User: The target is the archaeal H/ACA RNA-protein complex protein Gar1.

Target sequence: MKRLGKVIHVDNKGNLIVRRESTKEKEVSIKLNSVVMNKNKKKIGKIQDVFGPVKNPYISVRVFKSINNLYKLKNEKVYISGR

Starting nanobody, numbered sequentially along the chain: QVQLQESGGGLVQAGGSLRLSCAASGRTISDYRMGWYRQAPGKEREFVATISRTGYTDYADSVKGRFTISRDNAKNTVYLQMNSLKPEDTAVYYCAAAVYFTGGTGYGDQSAQDYWGQGTQVTVSS

Computed backbone of the complex, before any changes:
Amino acid sequence: MKRLGKVIHVDNKGNLIVRRESTKEKEVSIKLNSVVMNKNKKKIGKIQDVFGPVKNPYISVRVFKSINNLYKLKNEKVYISGR
Amino acid sequence: QVQLQESGGGLVQAGGSLRLSCAASGRTISDYRMGWYRQAPGKEREFVATISRTGYTDYADSVKGRFTISRDNAKNTVYLQMNSLKPEDTAVYYCAAAVYFTGGTGYGDQSAQDYWGQGTQVTVSS
């Protein structure tokens, strides 16, 4: 399980906005539509988009309908399957 | 698996406009980040513009304010509107698609693109 980044914001459509810490999260291959998990390996959503600065982009995560209380995820670390 | 075909290139005088199209087949572009790149004779291929899956755009500094990338997922097509063309815009223009990216390399770099079109020539005369 690899760290994707930290949830910095929940947008008005209920997507998680994730930021990578460039000094701590070097060179990882990130695939659109990859499943995103919390620290307990619970699946919470999928990578929807990557945008913003090319060198250190924001990552948008579409959250599964089964996930409630999205604002508890703010400031939480989120993960993808490691390889 | 996605096949990309550019069109709309040609000869135009400086100050003129062209609209390039990139028609995709095999897969829907709604799954991809799309982009435009260009290569002038004797130069390396360079980034021009990119558009994310949900419509966020970015541009090379040399084309900001003059070029606009857009996508029409229903037509499975990406566009590059090029205005105020200059002789230094002369190049072969390539459409590209990506589904992977590397956080350290950046998603606009040509090495981050998974699929390429064959290119269309744009020639801007003075």

Expert: All structures and binding effects here are computed predictions, not experimental measurements.

User: What does F101Y/G104S do to the nanobody?

Expert: In CDR3, Phe101 rests against Gar1's Ile30 and Val50 and shares a backbone hydrogen bond with Ile30, while Gly104 grazes the target's Glu27. The mutant is predicted to be neutral, so the starting design remains the reference for comparison. Tyr101 keeps those contacts and also reaches Gar1's Pro57, and Ser104 stays peripheral. Together, these modest additions seem to be tolerated.

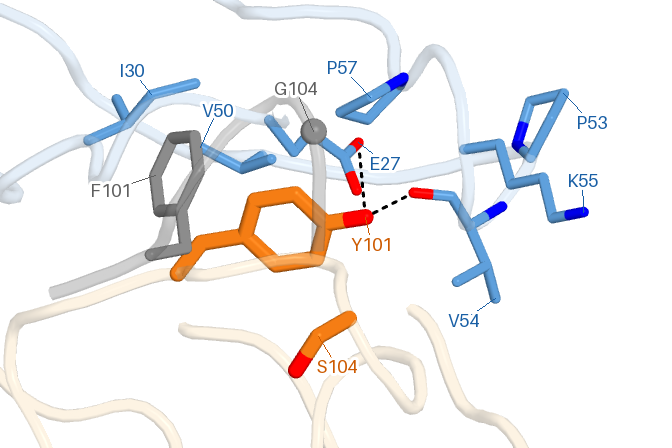
F101Y/G104S near Gar1's Glu27, Ile30, Val50 and Pro57, with old side chains in gray, new ones in orange and target residues in blue. Dashes in these pictures mark polar contacts in a single prediction; the text goes by what most predictions agree on, which may be fewer bonds.

User: What about Y107F?

Expert: Tyr107 of CDR3 lies against the target's Val50, Phe51, Val54 and Pro57 and hydrogen-bonds to the backbone of Gly52. The prediction is neutral, and the reference stands. Phenylalanine lacks the hydroxyl and retains only Phe51 and Val54 as partners, which suggests that the hydrogen bond is dispensable.

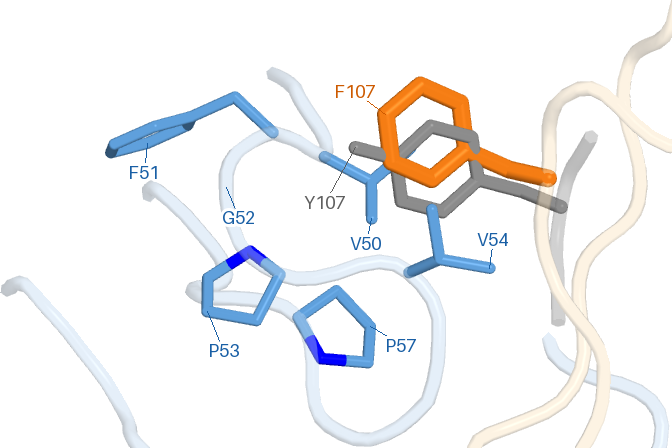
Y107F beside the target stretch from Val50 to Val54, along with Pro57.

User: And G106P, next door?

Expert: Gly106 only brushes Val54 and Lys55 in a Gar1 loop. This swap is predicted to be beneficial, and the mutant becomes the reference. Pro106 settles against both residues, and the backbone of the binder's Gly103 gains a hydrogen bond to the target's Ser29. Replacing a flexible glycine may favor a CDR3 shape that suits this surface.

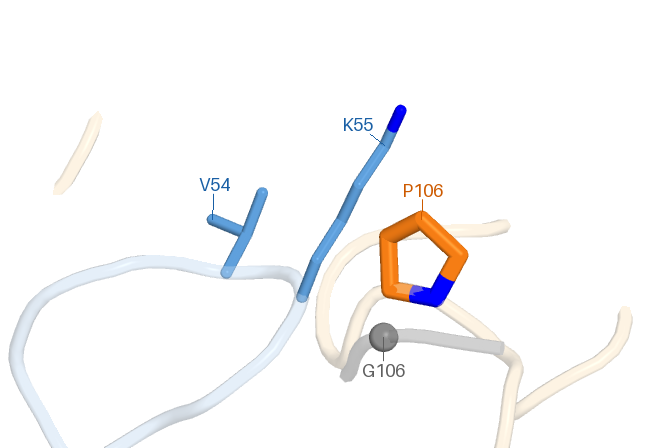
G106P with Gar1's Val54 and Lys55.

User: How does G103L fare?

Expert: Gly103 offers just that backbone bond to Gar1's Ser29. Leucine is predicted to be beneficial and is carried forward. It nestles among the target's Arg20, Val28, Ile30 and Pro57, and its backbone pairs with Val28 instead. The binder's Tyr107 also picks up contact with Gar1's Val50. The branched side chain probably covers a largely nonpolar patch that glycine leaves open.

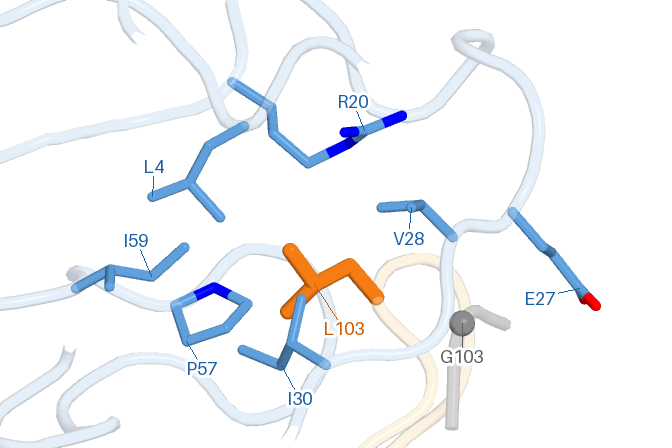
G103L among target residues including Arg20, Val28, Ile30 and Pro57.

User: What happens with L103G/T105G?

Expert: Leu103 holds the patch just described, while Thr105 skims the target's Val54. The pair is predicted to be strongly deleterious and is dropped. Gly103 keeps the backbone bond to Gar1's Val28 but gives up the side-chain contacts. Elsewhere, the binder's Arg33 loses a hydrogen bond to Gar1's Val50, and its Phe47 and Asp58 meet the target's Val54. Removing leucine probably matters, given the preceding mutant, though T105G may share the blame.

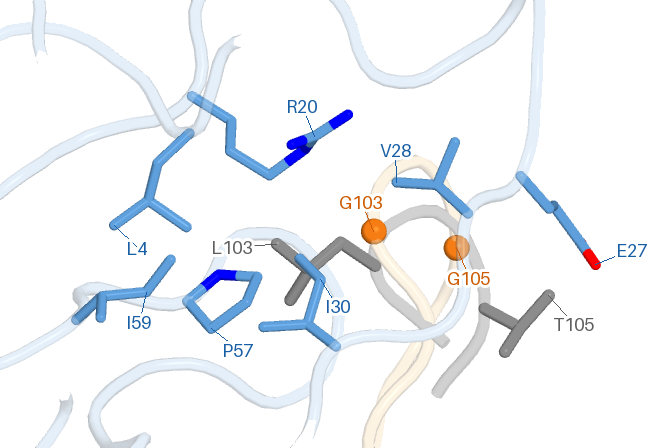
L103G/T105G with Gar1's Arg20, Glu27, Val28, Ile30 and Pro57.

User: What does Y56V do in CDR2?

Expert: Tyr56 leans on Gar1's Phe51. Valine is predicted to be deleterious, so tyrosine stays. Val56 still touches Phe51, but a short branched side chain likely covers that ring less well than another aromatic ring does.

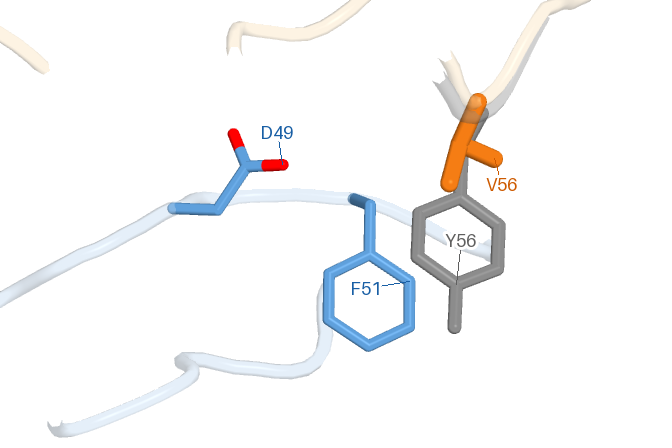
Y56V next to the target's Asp49 and Phe51.

User: And R33F in CDR1?

Expert: Arg33 hydrogen-bonds to the backbone of Gar1's Val50. The predicted effect is strongly deleterious, leaving the reference unchanged. Phe33 trades that bond for nonpolar contact with the target's Leu32 and Val50. The rigid ring may sit awkwardly in this particular interface, but the contacts alone do not explain so large a penalty.

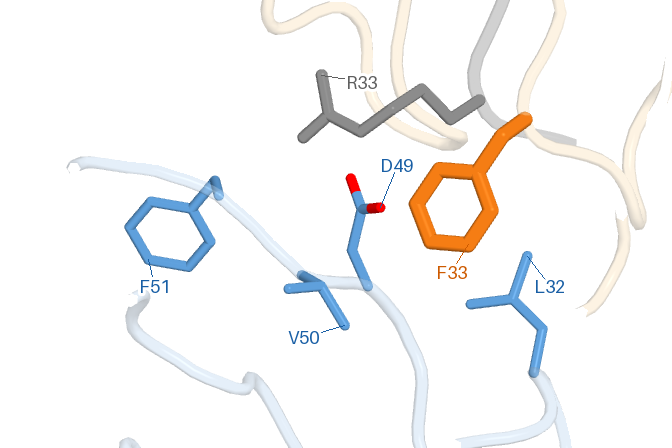
R33F near Gar1's Leu32, Asp49, Val50 and Phe51.

User: What comes of P106D?

Expert: In the current reference, Pro106 sits against the target's Val54. Aspartate is predicted to be neutral, and proline is retained. Asp106 makes the same contact, so the proline ring is apparently not essential. Both residues are common in turns and may support a similar bend in the loop.

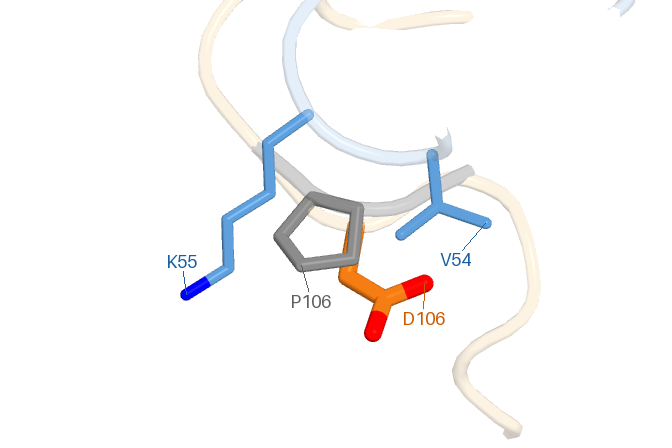
P106D beside the target's Val54 and Lys55.

User: How about R53H?

Expert: Arg53 of CDR2 lies along Gar1's Leu32 and hydrogen-bonds to Asn33 and the backbone of Gln48, while its own backbone bonds to Asp49. Histidine is predicted to be strongly deleterious and is not kept. The mutant cannot be placed reliably on the target, so its contacts are unknown. Plausibly, histidine is too short to reproduce arginine's hydrogen bonds.

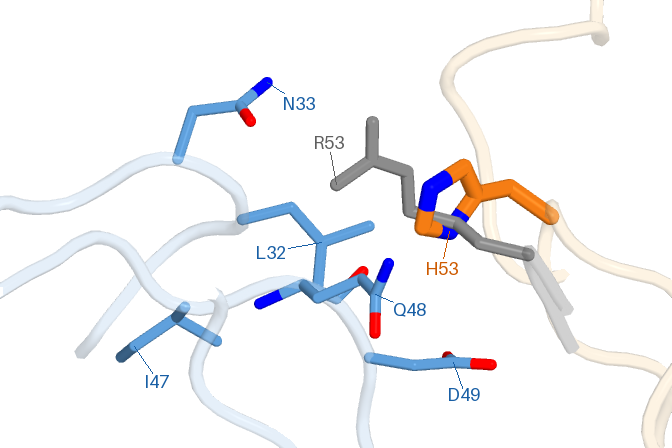
R53H with Gar1's Leu32, Asn33, Gln48 and Asp49.

User: What does R33I give?

Expert: The swap again replaces the arginine that bonds to the backbone of Gar1's Val50. It is predicted to be neutral, so the reference keeps Arg33. Ile33 touches the target's Leu32 and Val50. Meanwhile, the binder's Thr105 gains Gar1's Glu27 as a partner, and Tyr107 loses Gar1's Phe51. Since isoleucine also forfeits the hydrogen bond, that loss alone is unlikely to explain the phenylalanine result.

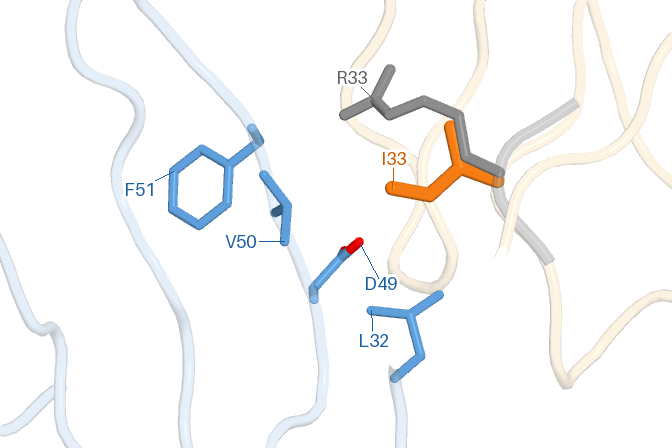
R33I near the target's Leu32, Asp49, Val50 and Phe51.

User: And R53Y?

Expert: Arg53 links the target's Leu32, Asn33, Gln48 and Asp49. A strongly deleterious effect is predicted, and arginine stays. Tyr53 lies against Leu32 and Asp49 and keeps its backbone bond, but the bonds to Asn33 and Gln48 vanish. The binder's Arg33, Thr54 and Val99 also lose contacts with Gar1's Val50, Gln48 and Lys31, respectively. The ring seems both to miss arginine's polar partners and to unsettle its neighbors.

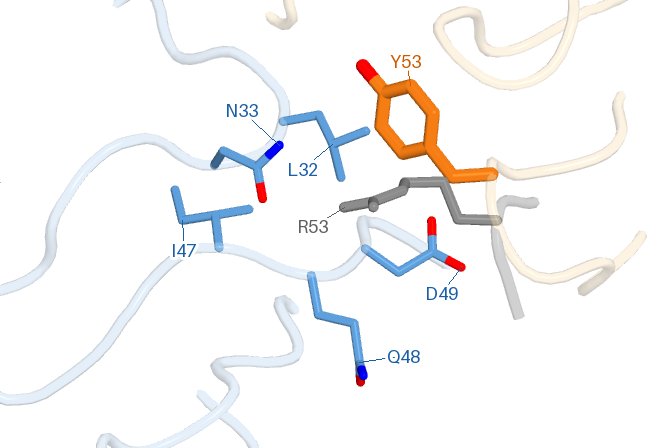
R53Y among Gar1's Leu32, Asn33, Gln48 and Asp49.

User: How does P106L compare with the reference?

Expert: Pro106 contacts Gar1's Val54. Leucine is predicted to be deleterious and is set aside. It still meets Val54, but the binder's Tyr107 slips off the target's Val50. With aspartate tolerated here, the position seems to depend more on compactness and loop shape than on hydrophobicity.

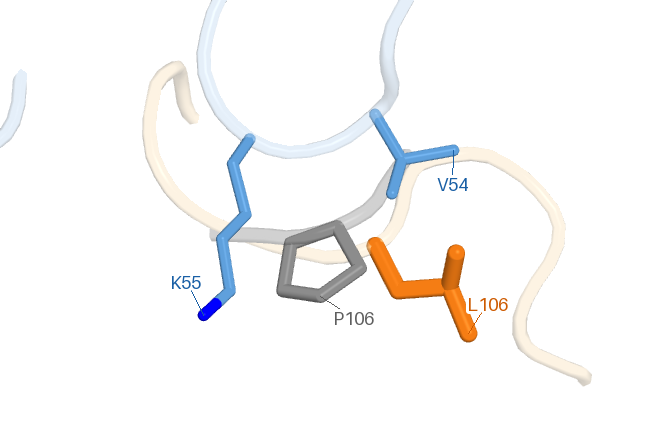
P106L alongside Gar1's Val54 and Lys55.

User: What is the effect of T54G?

Expert: Thr54 of CDR2 touches the target's Gln48 and Asp49, hydrogen-bonding to Asp49 through both side chain and backbone. The prediction is deleterious, so the reference holds. Gly54 preserves only the backbone bond. The likely cost is losing a hydroxyl suited to the aspartate's carboxylate, together with the close fit around it.

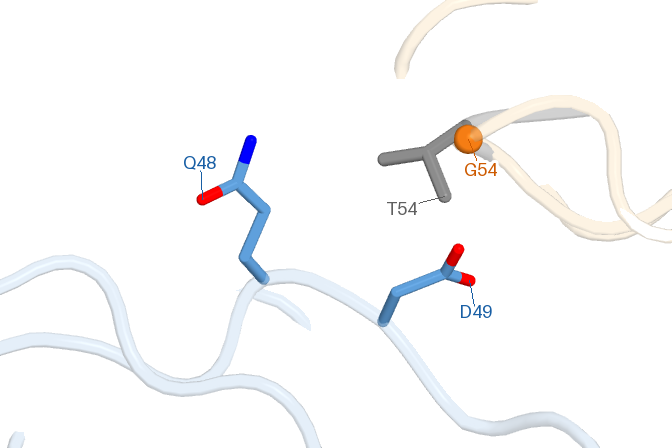
T54G with the target's Gln48 and Asp49.

User: And A98I?

Expert: Ala98 of CDR3 makes only glancing contact with Gar1's Leu32. This mutant is predicted to be deleterious, and alanine remains. Ile98 engages Leu32 no better, while the binder's Tyr107 loses the target's Val50 and Phe51. The added bulk may distort CDR3 without supplying useful surface.

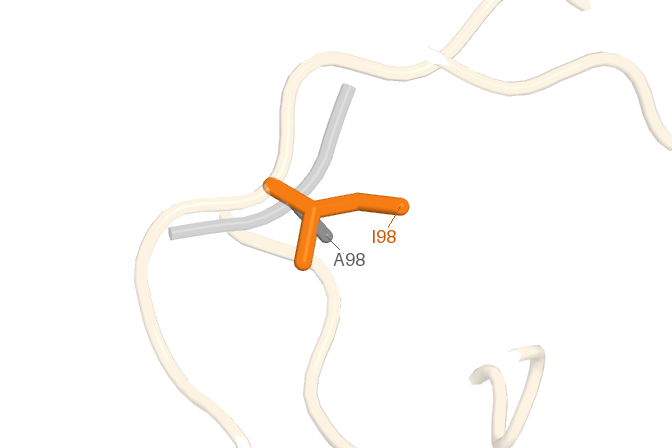
A98I, with no target residue close enough to be drawn.

User: What about R53M?

Expert: Arg53 combines contact with Gar1's Leu32 and hydrogen bonds to Asn33, Gln48 and Asp49. Methionine is predicted to be deleterious and is not adopted. It reaches Leu32 and Gln48 but makes none of those bonds, and the binder's Phe101 parts from the target's Val50. A long flexible chain may mimic arginine's stem, which could explain a smaller penalty than with the rings, but it lacks the polar tip.

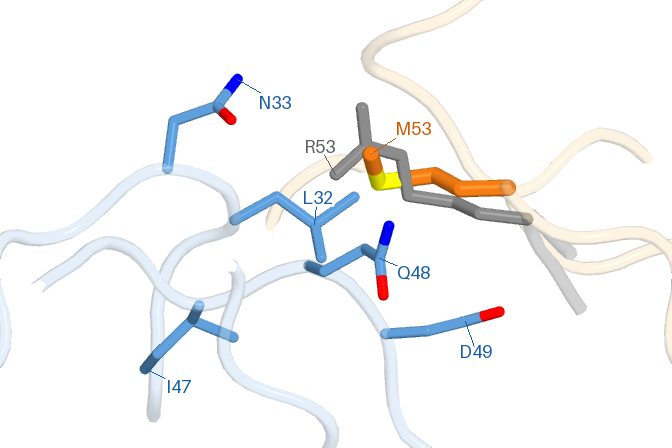
R53M beside the target's Leu32, Asn33, Gln48 and Asp49.

User: What does D58N/Y100W do?

Expert: Asp58 of CDR2 has no lasting contact with Gar1, and Tyr100 of CDR3 rests on the target's Lys31. Together the swaps are predicted to be beneficial, and both enter the reference. Asn58 hydrogen-bonds to the backbone of Gar1's Gly52, while Trp100 spreads over its Ser29, Ile30 and Lys31.

The binder's Thr105 and Gln110 gain contact with the target's Glu27 and Val54, respectively. In exchange, Arg33 loses its bond to Gar1's Val50, and Tyr107 leaves Val50 and Phe51. The broader ring, the new hydrogen bond or the removal of a negative charge could each help, but neither swap can be credited alone.

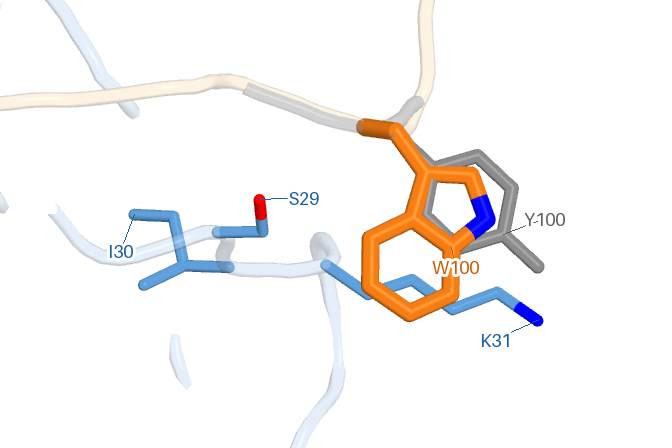
Y100W against Gar1's Ser29, Ile30 and Lys31.

User: How does R53L fare on this reference?

Expert: Arg53 still engages the target's Leu32, Asn33, Gln48 and Asp49. The swap is predicted to be strongly deleterious, so arginine is retained. Leu53 keeps the Leu32 contact and the backbone bond to Asp49, but its side chain cannot hydrogen-bond to Asn33 or Gln48. The binder's Thr105 also loses Gar1's Glu27. Nonpolar contact alone appears insufficient here.

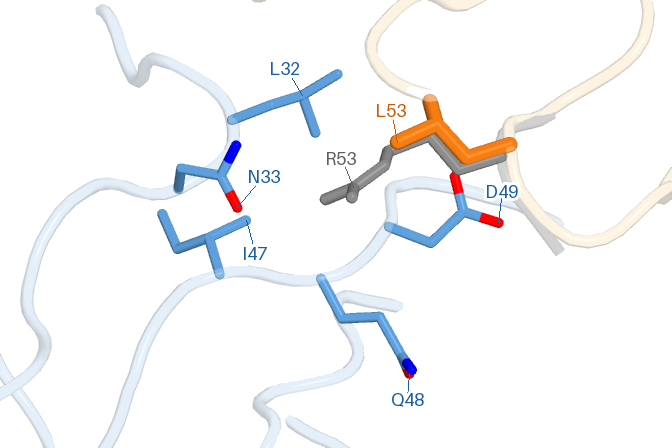
R53L near Gar1's Leu32, Asn33, Gln48 and Asp49.

User: And G104I?

Expert: Gly104 just skirts the target's Glu27. Isoleucine is predicted to be strongly deleterious, and the reference is unchanged. Ile104 presses against Glu27, and contacts shift along CDR3: Pro106 and Tyr107 gain Gar1's Pro57 and Phe51, respectively, while Thr105 and Gln110 lose its Glu27 and Val54. Serine is tolerated here alongside F101Y, so the trouble is probably a bulky, branched, nonpolar group in a tight loop beside a charged residue.

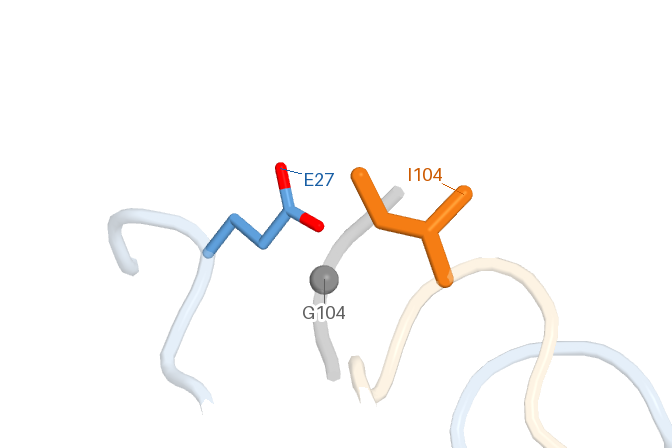
G104I beside Gar1's Glu27, with the old binder laid onto the new pose.

User: What does R33F do on the current reference?

Expert: Arg33 now only grazes Gar1's Leu32 and has no bond to Val50. Here the swap is predicted to be beneficial, and the mutant becomes the reference. Phe33 itself merely brushes those two residues. Elsewhere, the binder's Phe101 gains contact with Gar1's Ile30, Leu103 bonds through its backbone to Gar1's Arg20, and Tyr107 returns to Val50, while Thr105 and Gln110 let go of the target's Glu27 and Val54.

The benefit therefore looks indirect, perhaps through a better-seated CDR3. The same swap is predicted to be strongly deleterious without D58N/Y100W, so its effect depends on the surrounding sequence.

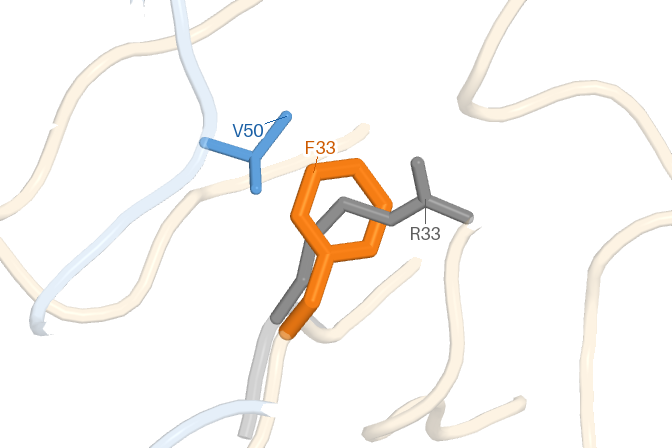
R33F with the target's Val50.

User: Which design is best overall?

Expert: The one carrying R33F/D58N/Y100W/G103L/G106P. Together these swaps are predicted to be strongly beneficial relative to the start, and the interface is modelled with confidence.

Its sequence is: QVQLQESGGGLVQAGGSLRLSCAASGRTISDYFMGWYRQAPGKEREFVATISRTGYTNYADSVKGRFTISRDNAKNTVYLQMNSLKPEDTAVYYCAAAVWFTLGTPYGDQSAQDYWGQGTQVTVSS

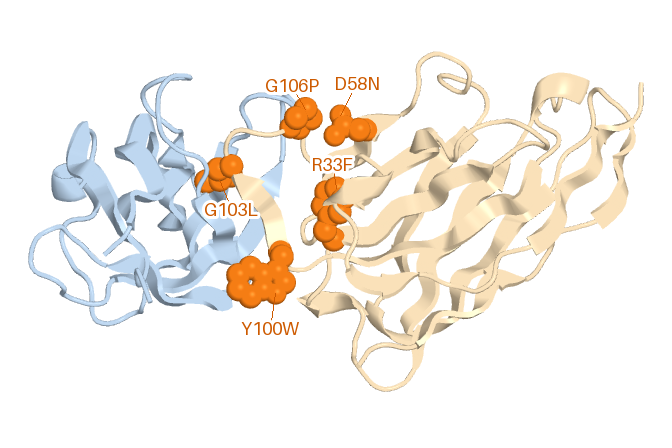
The whole final complex, with Gar1 in pale blue, the nanobody in pale orange and side chains that differ from the start as orange spheres.

User: What does Gar1 want from a binder?

Expert: The predictions favor a polar anchor in CDR2. The binder's Arg53 reaches Gar1's Asn33 and Gln48, while the hydroxyls of Ser52 and Thr54 bond to the target's Asp49. Nearby, tyrosine is preferred over valine at position 56, against Gar1's Phe51.

In CDR3, they favor backbone pairing reinforced by large hydrophobic side chains. Val99, Phe101 and Leu103 pair with the target's Leu32, Ile30 and Val28, respectively, and leucine at 103 covers the adjoining nonpolar patch. Either tyrosine or phenylalanine serves at 107, and proline or aspartate at 106. Trp100 and Asn58 are supported as a pair, and Phe33 only in their company.

The predictions argue against replacing the binder's Arg53, stripping positions 54 or 103 down to glycine, and putting bulky aliphatic side chains at 98, 104 or 106, where compact residues seem to preserve the shape of CDR3.